Student: The target is the C2 domain of rat inactive phospholipase C-like protein 1: RDEVSYFSANTKGIVPGVSPLLLHIKIISGQNFPKPKGACAKGDVIDPYVCVEIHGIPADCSEQRTKTVQQNSDNPIFDETFEFQVNLPELTMVRFVILDDDYIGDEFIGQYTIPFECLQPGYRHVPLRS

The starting binder is a nanobody, numbered sequentially along its chain: EVQLVESGGGLVQAGGSLGLSCSASGLTISDYLMGWYRQAPGKQREFVARIWLFGGTDYADTVKGRFTISRDNAKNTVYLQMNSLKPEDTAVYYCSSLDYDFEKYWGQGTLVTVSS

Modelled complex:
Amino acid sequence: RDEVSYFSANTKGIVPGVSPLLLHIKIISGQNFPKPKGACAKGDVIDPYVCVEIHGIPADCSEQRTKTVQQNSDNPIFDETFEFQVNLPELTMVRFVILDDDYIGDEFIGQYTIPFECLQPGYRHVPLRS
Amino acid sequence: EVQLVESGGGLVQAGGSLGLSCSASGLTISDYLMGWYRQAPGKQREFVARIWLFGGTDYADTVKGRFTISRDNAKNTVYLQMNSLKPEDTAVYYCSSLDYDFEKYWGQGTLVTVSS
């Protein structure tokens, strides 16, 4: 099963009603990432990385990426933490995108999108959708 | 039909600067992961720079600090500003796009020659 493990936590802003929420996400690891469409099966192991996208009002839109883990589709370890500013949580979607970092161009592996308000604190596993 | 058209290539002296443009039609660049790649004669195509949907950027180590990717969403154009050029930067530069619906597009390339 294609999965990304992450840890998330939310904190309120410093000044109530004026400050945005801060979302802390740690991208821990992947499991059994599929090969990109059209990839040669024999000897063609992906170099995955995870991009976390925040979609919402223009002020909240942003993305950050993990480093690329070379030659590992089975259980790549990313172990990277990101902070995101979320001014309007009720309009915010969080998207995890997994890409293959290829010399000739990035290849899409999978994604998962969840409303910010549905994002639960703590250790989570998310299935990838294509 | 999606088209990516690179322009701005040419001959430049080492230490000089050159700006490349990639004009897109048939797609909206802010919906795509856009990038620049290059291929020197007899070598494998290599990553240069990329810009994500919301303006995040990433660079190859060999160009970091010298090259800047940017875009103008109103003109639907991606740019690569190349400063402090070296002879090893000589290559055909390609613009690319990646749609999260799995479609990937390439331009035809623009030649950059850096003379010593």

Tutor: Every structure and binding effect we discuss is a computational prediction, not a measurement.

Student: Do Trp52Ile and Phe54Tyr, both in the binder's CDR2, strengthen binding?

Tutor: No, predicted binding gets far weaker. Originally, Trp52 lies against the target's Tyr49, Cys51, Glu63 and Arg65, and Phe54 against its His55 and Cys61 through Glu63. The mutant has no reliable pose. Isoleucine may cover that surface less well than a flat ring, but either substitution could be responsible.

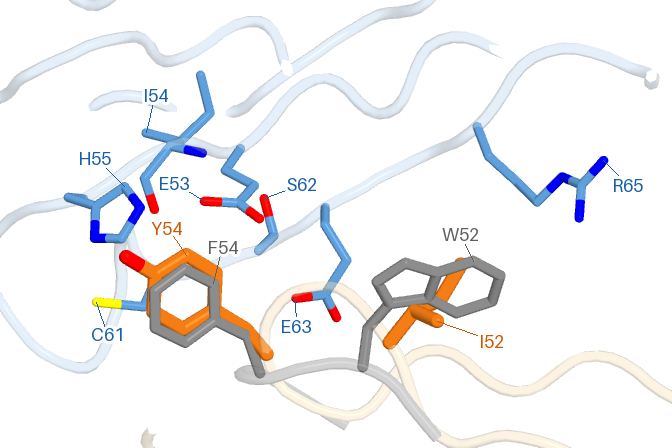
Trp52Ile and Phe54Tyr overlaid on the earlier pose near target His55, Glu63 and Arg65, with old side chains gray, new ones orange and target residues blue. The close-ups each come from a single predicted structure, whose polar contacts are dashed; only those that persist from model to model count as bonds in the text.

Student: Is binding gained or reduced with Phe54Tyr and, in CDR3, Tyr100Leu?

Tutor: Greatly reduced, the prediction says. Tyr100 hydrogen-bonds to the target's Glu53 and rests on its Arg95, Val97 and Phe108. Leucine has neither the ring nor the hydroxyl, but with no trustworthy pose and Tyr54 present again, the cause stays open.

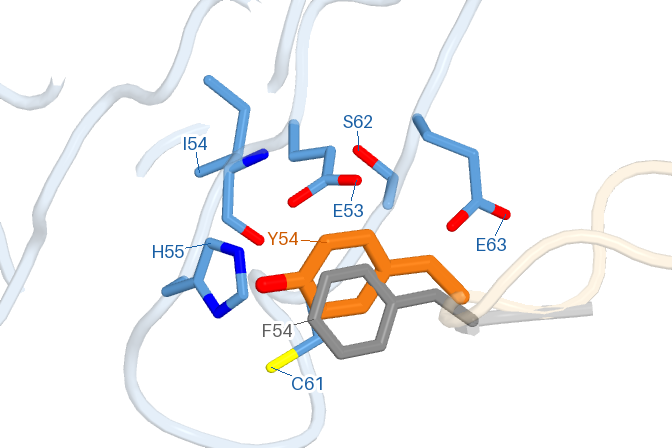
Phe54Tyr overlaid on the earlier pose beside target His55 and Cys61 to Glu63.

Student: Do Arg50Leu and Gly55Arg in CDR2 make a better or a worse binder?

Tutor: A much worse one is predicted, with no dependable placement. Arg50 forms salt bridges with the target's Asp101 and Asp106 and hydrogen-bonds to its Tyr49, none of which a leucine side chain can do. Arginine at 55 might also disturb the backbone hydrogen bond to target Glu63.

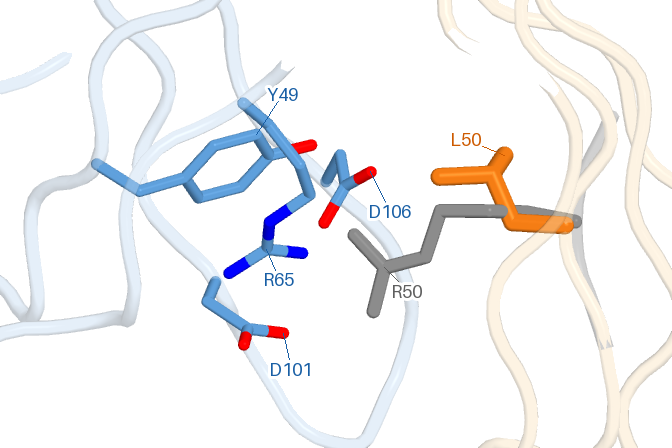
Arg50Leu overlaid on the earlier pose among target Tyr49, Arg65, Asp101 and Asp106.

Student: Is the Trp52Phe mutant a stronger binder?

Tutor: Yes, far stronger in the prediction, and it becomes the incumbent. Phenylalanine keeps tryptophan's contacts with target Tyr49, Cys51, Glu63 and Arg65. Meanwhile the binder's Leu33 reaches target Leu99, and Arg50 settles against target Asp106. The smaller ring plausibly lets its neighbors sit closer.

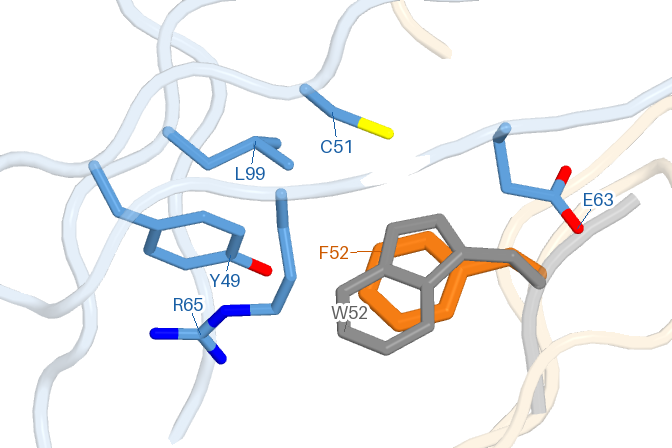
Trp52Phe with target Tyr49, Cys51, Glu63, Arg65 and Leu99.

Student: Is it correct that adding Asp101Gly and Lys104Pro in CDR3 outperforms the incumbent?

Tutor: Correct, it is predicted to, and both carry forward. The binder's Asp101 had no lasting contact, and glycine only grazes target Phe108. Proline gives up lysine's salt bridge to target Glu107 and hydrogen bond to the Asp106 backbone. Tyr100 gains target Leu99, while Phe102 loses target Ser130. These contacts hardly explain the gain; loop shape may matter.

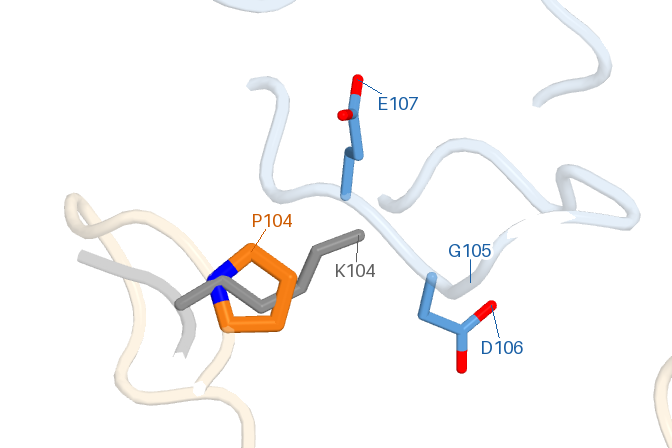
Lys104Pro beside target Gly105, Asp106 and Glu107.

Student: Do Arg50Lys and Leu98Lys, the latter in CDR3, strengthen binding?

Tutor: No, computed binding gets weaker. Lys50 keeps the salt bridge to target Asp106 but loses the one to Asp101, perhaps because it lacks arginine's broad, forked tip. Lys98 trades leucine's packing on target Asp106 and Glu107 for a salt bridge to Glu107. Either could account for the drop.

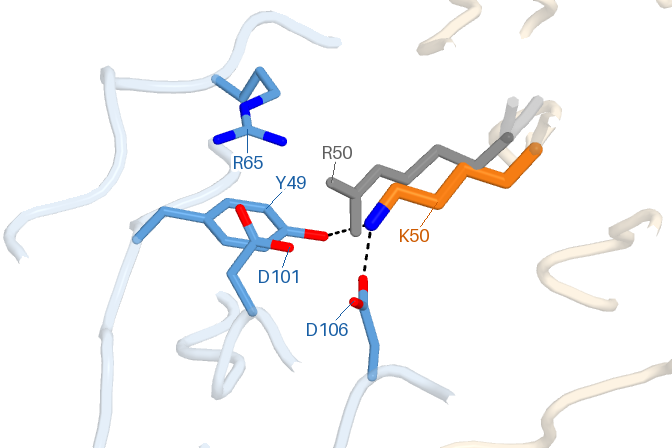
Arg50Lys with target Tyr49, Arg65, Asp101 and Asp106.

Student: Is binding gained or reduced with Phe54Tyr and Gly101Asn?

Tutor: Reduced, by prediction. Tyr54 retains the ring's contacts and adds a hydrogen bond to target His55, while Asn101 loses glycine's faint touch on target Phe108. So little changes that the contacts offer no clear reason.

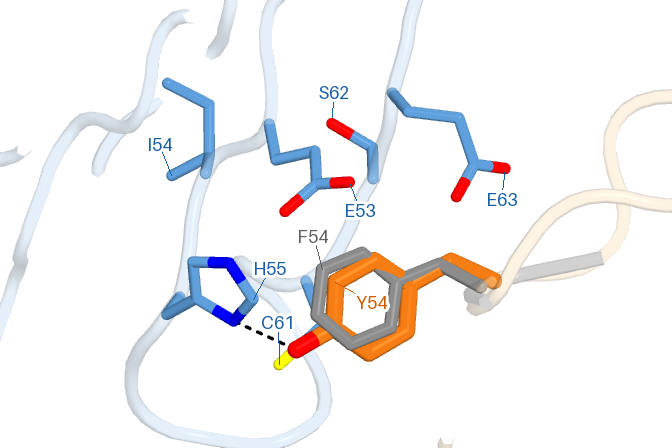
Phe54Tyr with target His55, Cys61, Ser62 and Glu63.

Student: Do Gly55Arg and Pro104Trp make a better or a worse binder?

Tutor: A far worse one, as modelled. Arg55 keeps only glycine's backbone bond to target Glu63. Trp104 makes more contact than proline, lying on target Gly105 and Asp106 and bonding to the latter's backbone. However, Arg50 loses its hydrogen bond to target Tyr49 and its packing on Tyr49 and Asp106, so the added bulk may unseat it.

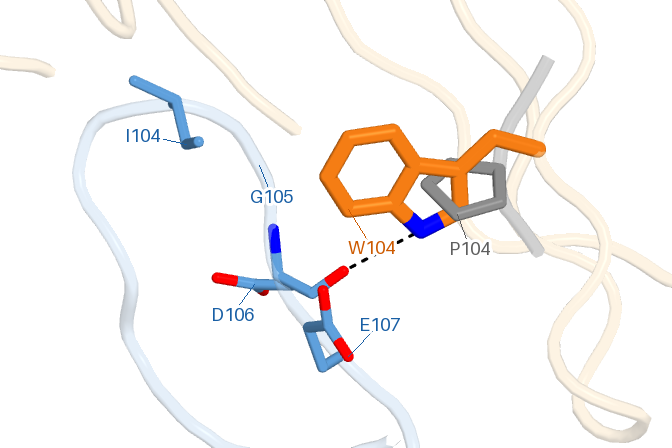
Pro104Trp beside target Ile104 to Glu107.

Student: Is the mutant with Gly56Thr in CDR2 and Asp99Leu in CDR3 a stronger binder?

Tutor: Yes, it is predicted to be stronger and is the new incumbent, although Arg50 loses its hydrogen bond to target Tyr49. Glycine offered target Glu63 only a backbone bond; threonine keeps that, packs against Glu63 and hydrogen-bonds to its side chain and backbone. Binder position 99 makes no stable contact either way. Threonine is the likelier cause, but removing a negative charge near an acidic target surface could also help.

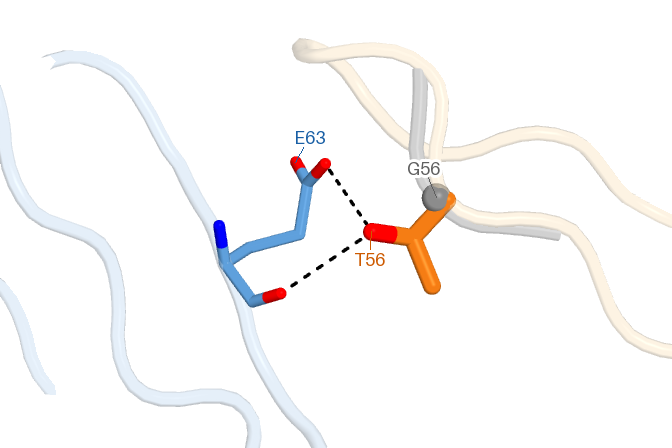
Gly56Thr beside target Glu63.

Student: Is it correct that Phe52Leu outperforms the incumbent?

Tutor: Incorrect, it is expected to underperform. Leucine still touches target Glu63 but loses Tyr49, Cys51 and Arg65. This patch seems to need a broad, flat side chain, beyond simple hydrophobicity.

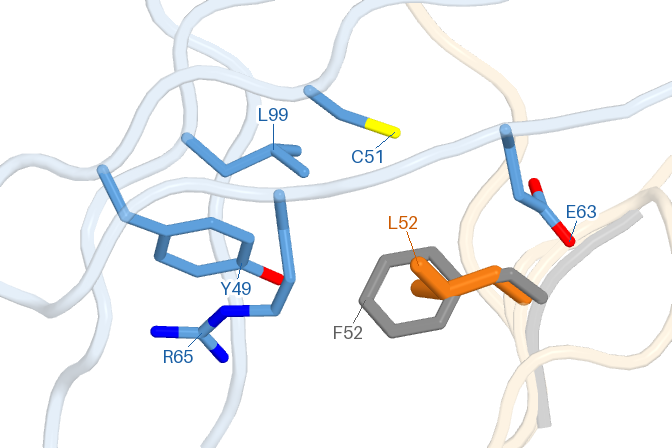
Phe52Leu with target Tyr49, Cys51, Glu63 and Arg65.

Student: Does Phe52His strengthen binding?

Tutor: No, modelled binding gets weaker. Histidine holds target Tyr49 and Glu63 but misses Cys51 and Arg65. Its ring is probably too small or too polar, while tryptophan's seems too large.

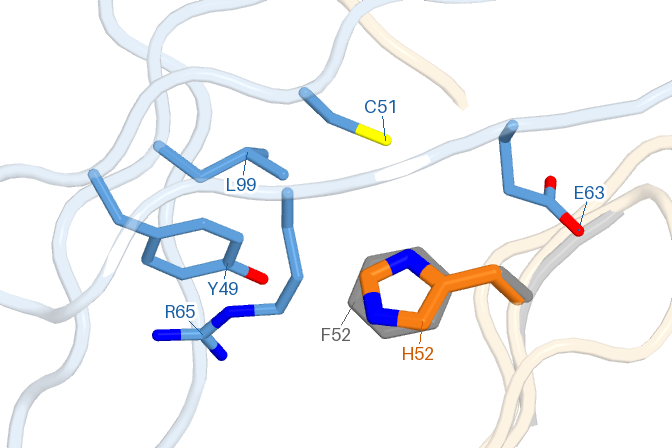
Phe52His with target Tyr49, Cys51, Glu63 and Arg65.

Student: Is binding gained or reduced with Phe54Tyr alone?

Tutor: Neither, it is predicted to stay about the same, so Phe54 remains. The hydroxyl adds a hydrogen bond to target His55, which may merely replace one to water, and the binder's Glu103 comes near the like-charged target Glu107. This suggests that the earlier losses involving Tyr54 came mainly from its partner substitutions, though the backgrounds differed.

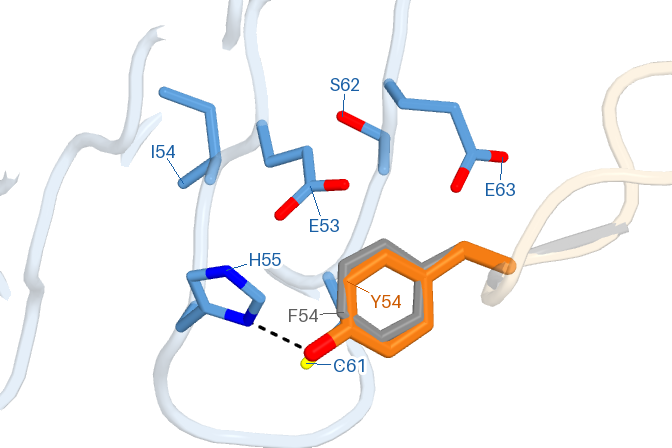
Phe54Tyr with target His55 and Cys61 to Glu63.

Student: Do Leu33Phe in CDR1 and Thr56Gly make a better or a worse binder?

Tutor: A much worse one, by prediction. Gly56 forfeits threonine's extra hold on target Glu63. Position 33 leaves target Asp106 for Val97 and Leu99, while Tyr100 slides off target Arg95 and Val97 toward Gly110 and Gln111. The larger Phe33 may be displacing Tyr100, but the two effects can't be separated.

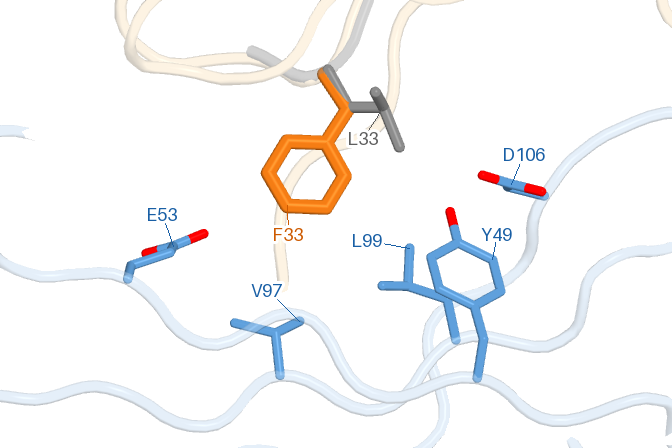
Leu33Phe with target Val97, Leu99 and Asp106.

Student: Is the Tyr100Asn mutant a stronger binder?

Tutor: No, it is predicted to be weaker. Tyrosine spans target Arg95, Val97, Leu99 and Phe108, whereas asparagine reaches only Phe108. A short polar side chain presumably leaves this largely hydrophobic patch uncovered.

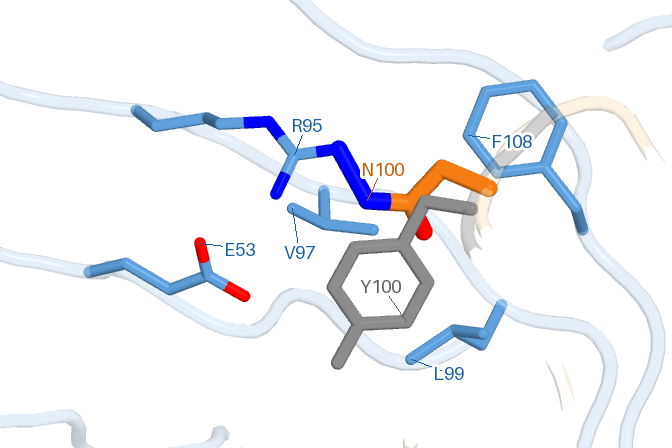
Tyr100Asn with target Arg95, Val97, Leu99 and Phe108.

Student: Is it correct that Arg50Val with Gly101Ile outperforms the incumbent?

Tutor: Incorrect, it is predicted to underperform badly, and no credible pose emerges. Valine cannot replace Arg50's salt bridges to target Asp101 and Asp106. Isoleucine may also strain CDR3 where glycine just brushed target Phe108.

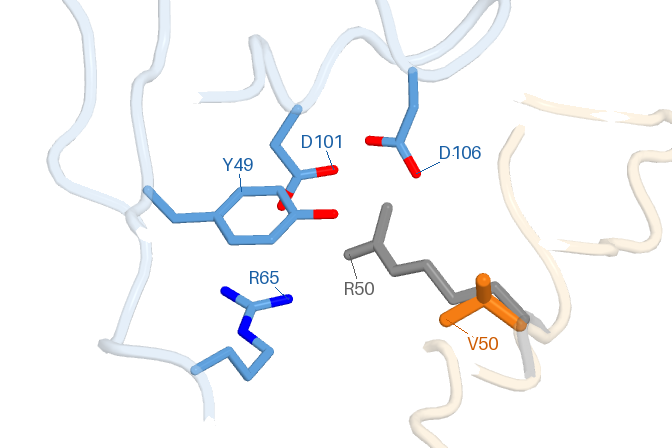
Arg50Val overlaid on the earlier pose among target Tyr49, Asp101 and Asp106.

Student: Do Arg50Val and Phe54Leu strengthen binding?

Tutor: No, predicted binding gets far weaker, again without a reliable pose. The Arg50 charge is gone, and so is the ring that covered target His55 and Cys61 through Glu63. Since Val50 accompanies the loss, this says little about Leu54 itself.

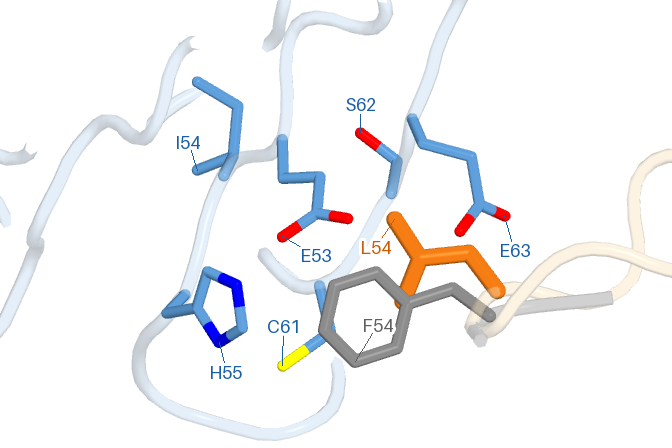
Phe54Leu overlaid on the earlier pose beside target His55 and Cys61 to Glu63.

Student: Is binding gained or reduced with Leu98Arg and Gly101Asp?

Tutor: Sharply reduced, as computed. Arg98 exchanges leucine's packing on target Asp106 for a hydrogen bond to its backbone and a salt bridge to Glu107. The binder's Asp101 now rests on target Phe108, and framework Trp106 loses target Gly105. Burying charges may cost more than the new bonds repay.

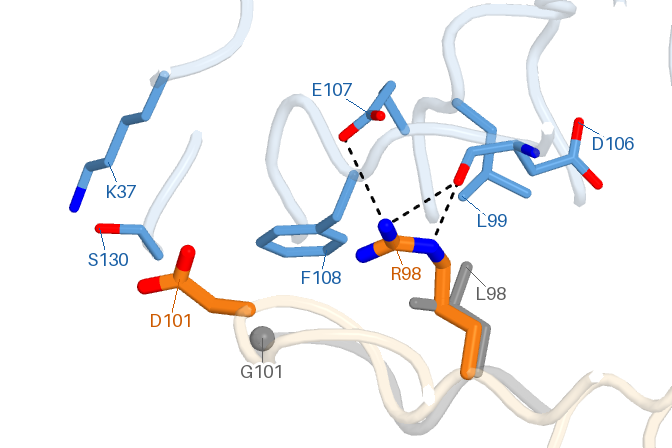
Leu98Arg and Gly101Asp with target Asp106, Glu107 and Phe108.

Student: Do Arg50His and Leu53Ile in CDR2 make a better or a worse binder?

Tutor: A far worse one is predicted, with its placement uncertain. Histidine is short and mostly uncharged, so it is unlikely to bridge target Asp101 and Asp106. Leu53 bonds to target Glu63 through its backbone, which isoleucine could in principle still do, making position 50 the likelier cause.

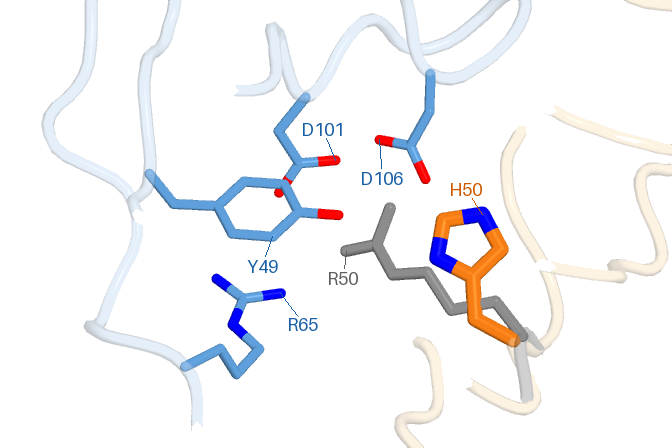
Arg50His overlaid on the earlier pose among target Tyr49, Asp101 and Asp106.

Student: Which design comes out best?

Tutor: The one carrying Trp52Phe, Gly56Thr, Asp99Leu, Asp101Gly and Lys104Pro, predicted to bind far better than the start: EVQLVESGGGLVQAGGSLGLSCSASGLTISDYLMGWYRQAPGKQREFVARIFLFGTTDYADTVKGRFTISRDNAKNTVYLQMNSLKPEDTAVYYCSSLLYGFEPYWGQGTLVTVSS

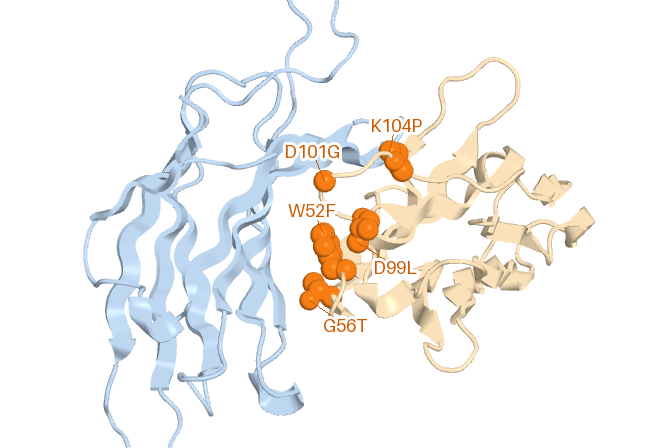
The whole final complex, with the target pale blue, the binder pale orange and the side chains that differ from the start as orange spheres.

Student: What does this target want from a binder?

Tutor: The predictions favor arginine at binder position 50, pairing with target Asp101 and Asp106; every mutant replacing it fares worse, though each carries a second substitution. They favor phenylalanine at 52 over tryptophan, leucine or histidine, phenylalanine or tyrosine at 54, and a large ring like tyrosine at 100 over the target's hydrophobic patch. Binder residues 53 to 56 hold target Glu63 through their backbone, probably helped by threonine at 56, and Asp58 pairs with target Arg65. Framework Tyr37, Gln44, Arg45 and Trp106 meet the target's Tyr103 to Asp106 stretch.

On the weaker evidence of paired substitutions, they favor leucine at binder positions 33 and 98, glycine at 55 and 101, and proline at 104. Avoid extra bulk there, and avoid trading packing at 98 for a charge: an added salt bridge or hydrogen bond does not by itself promise better predicted binding.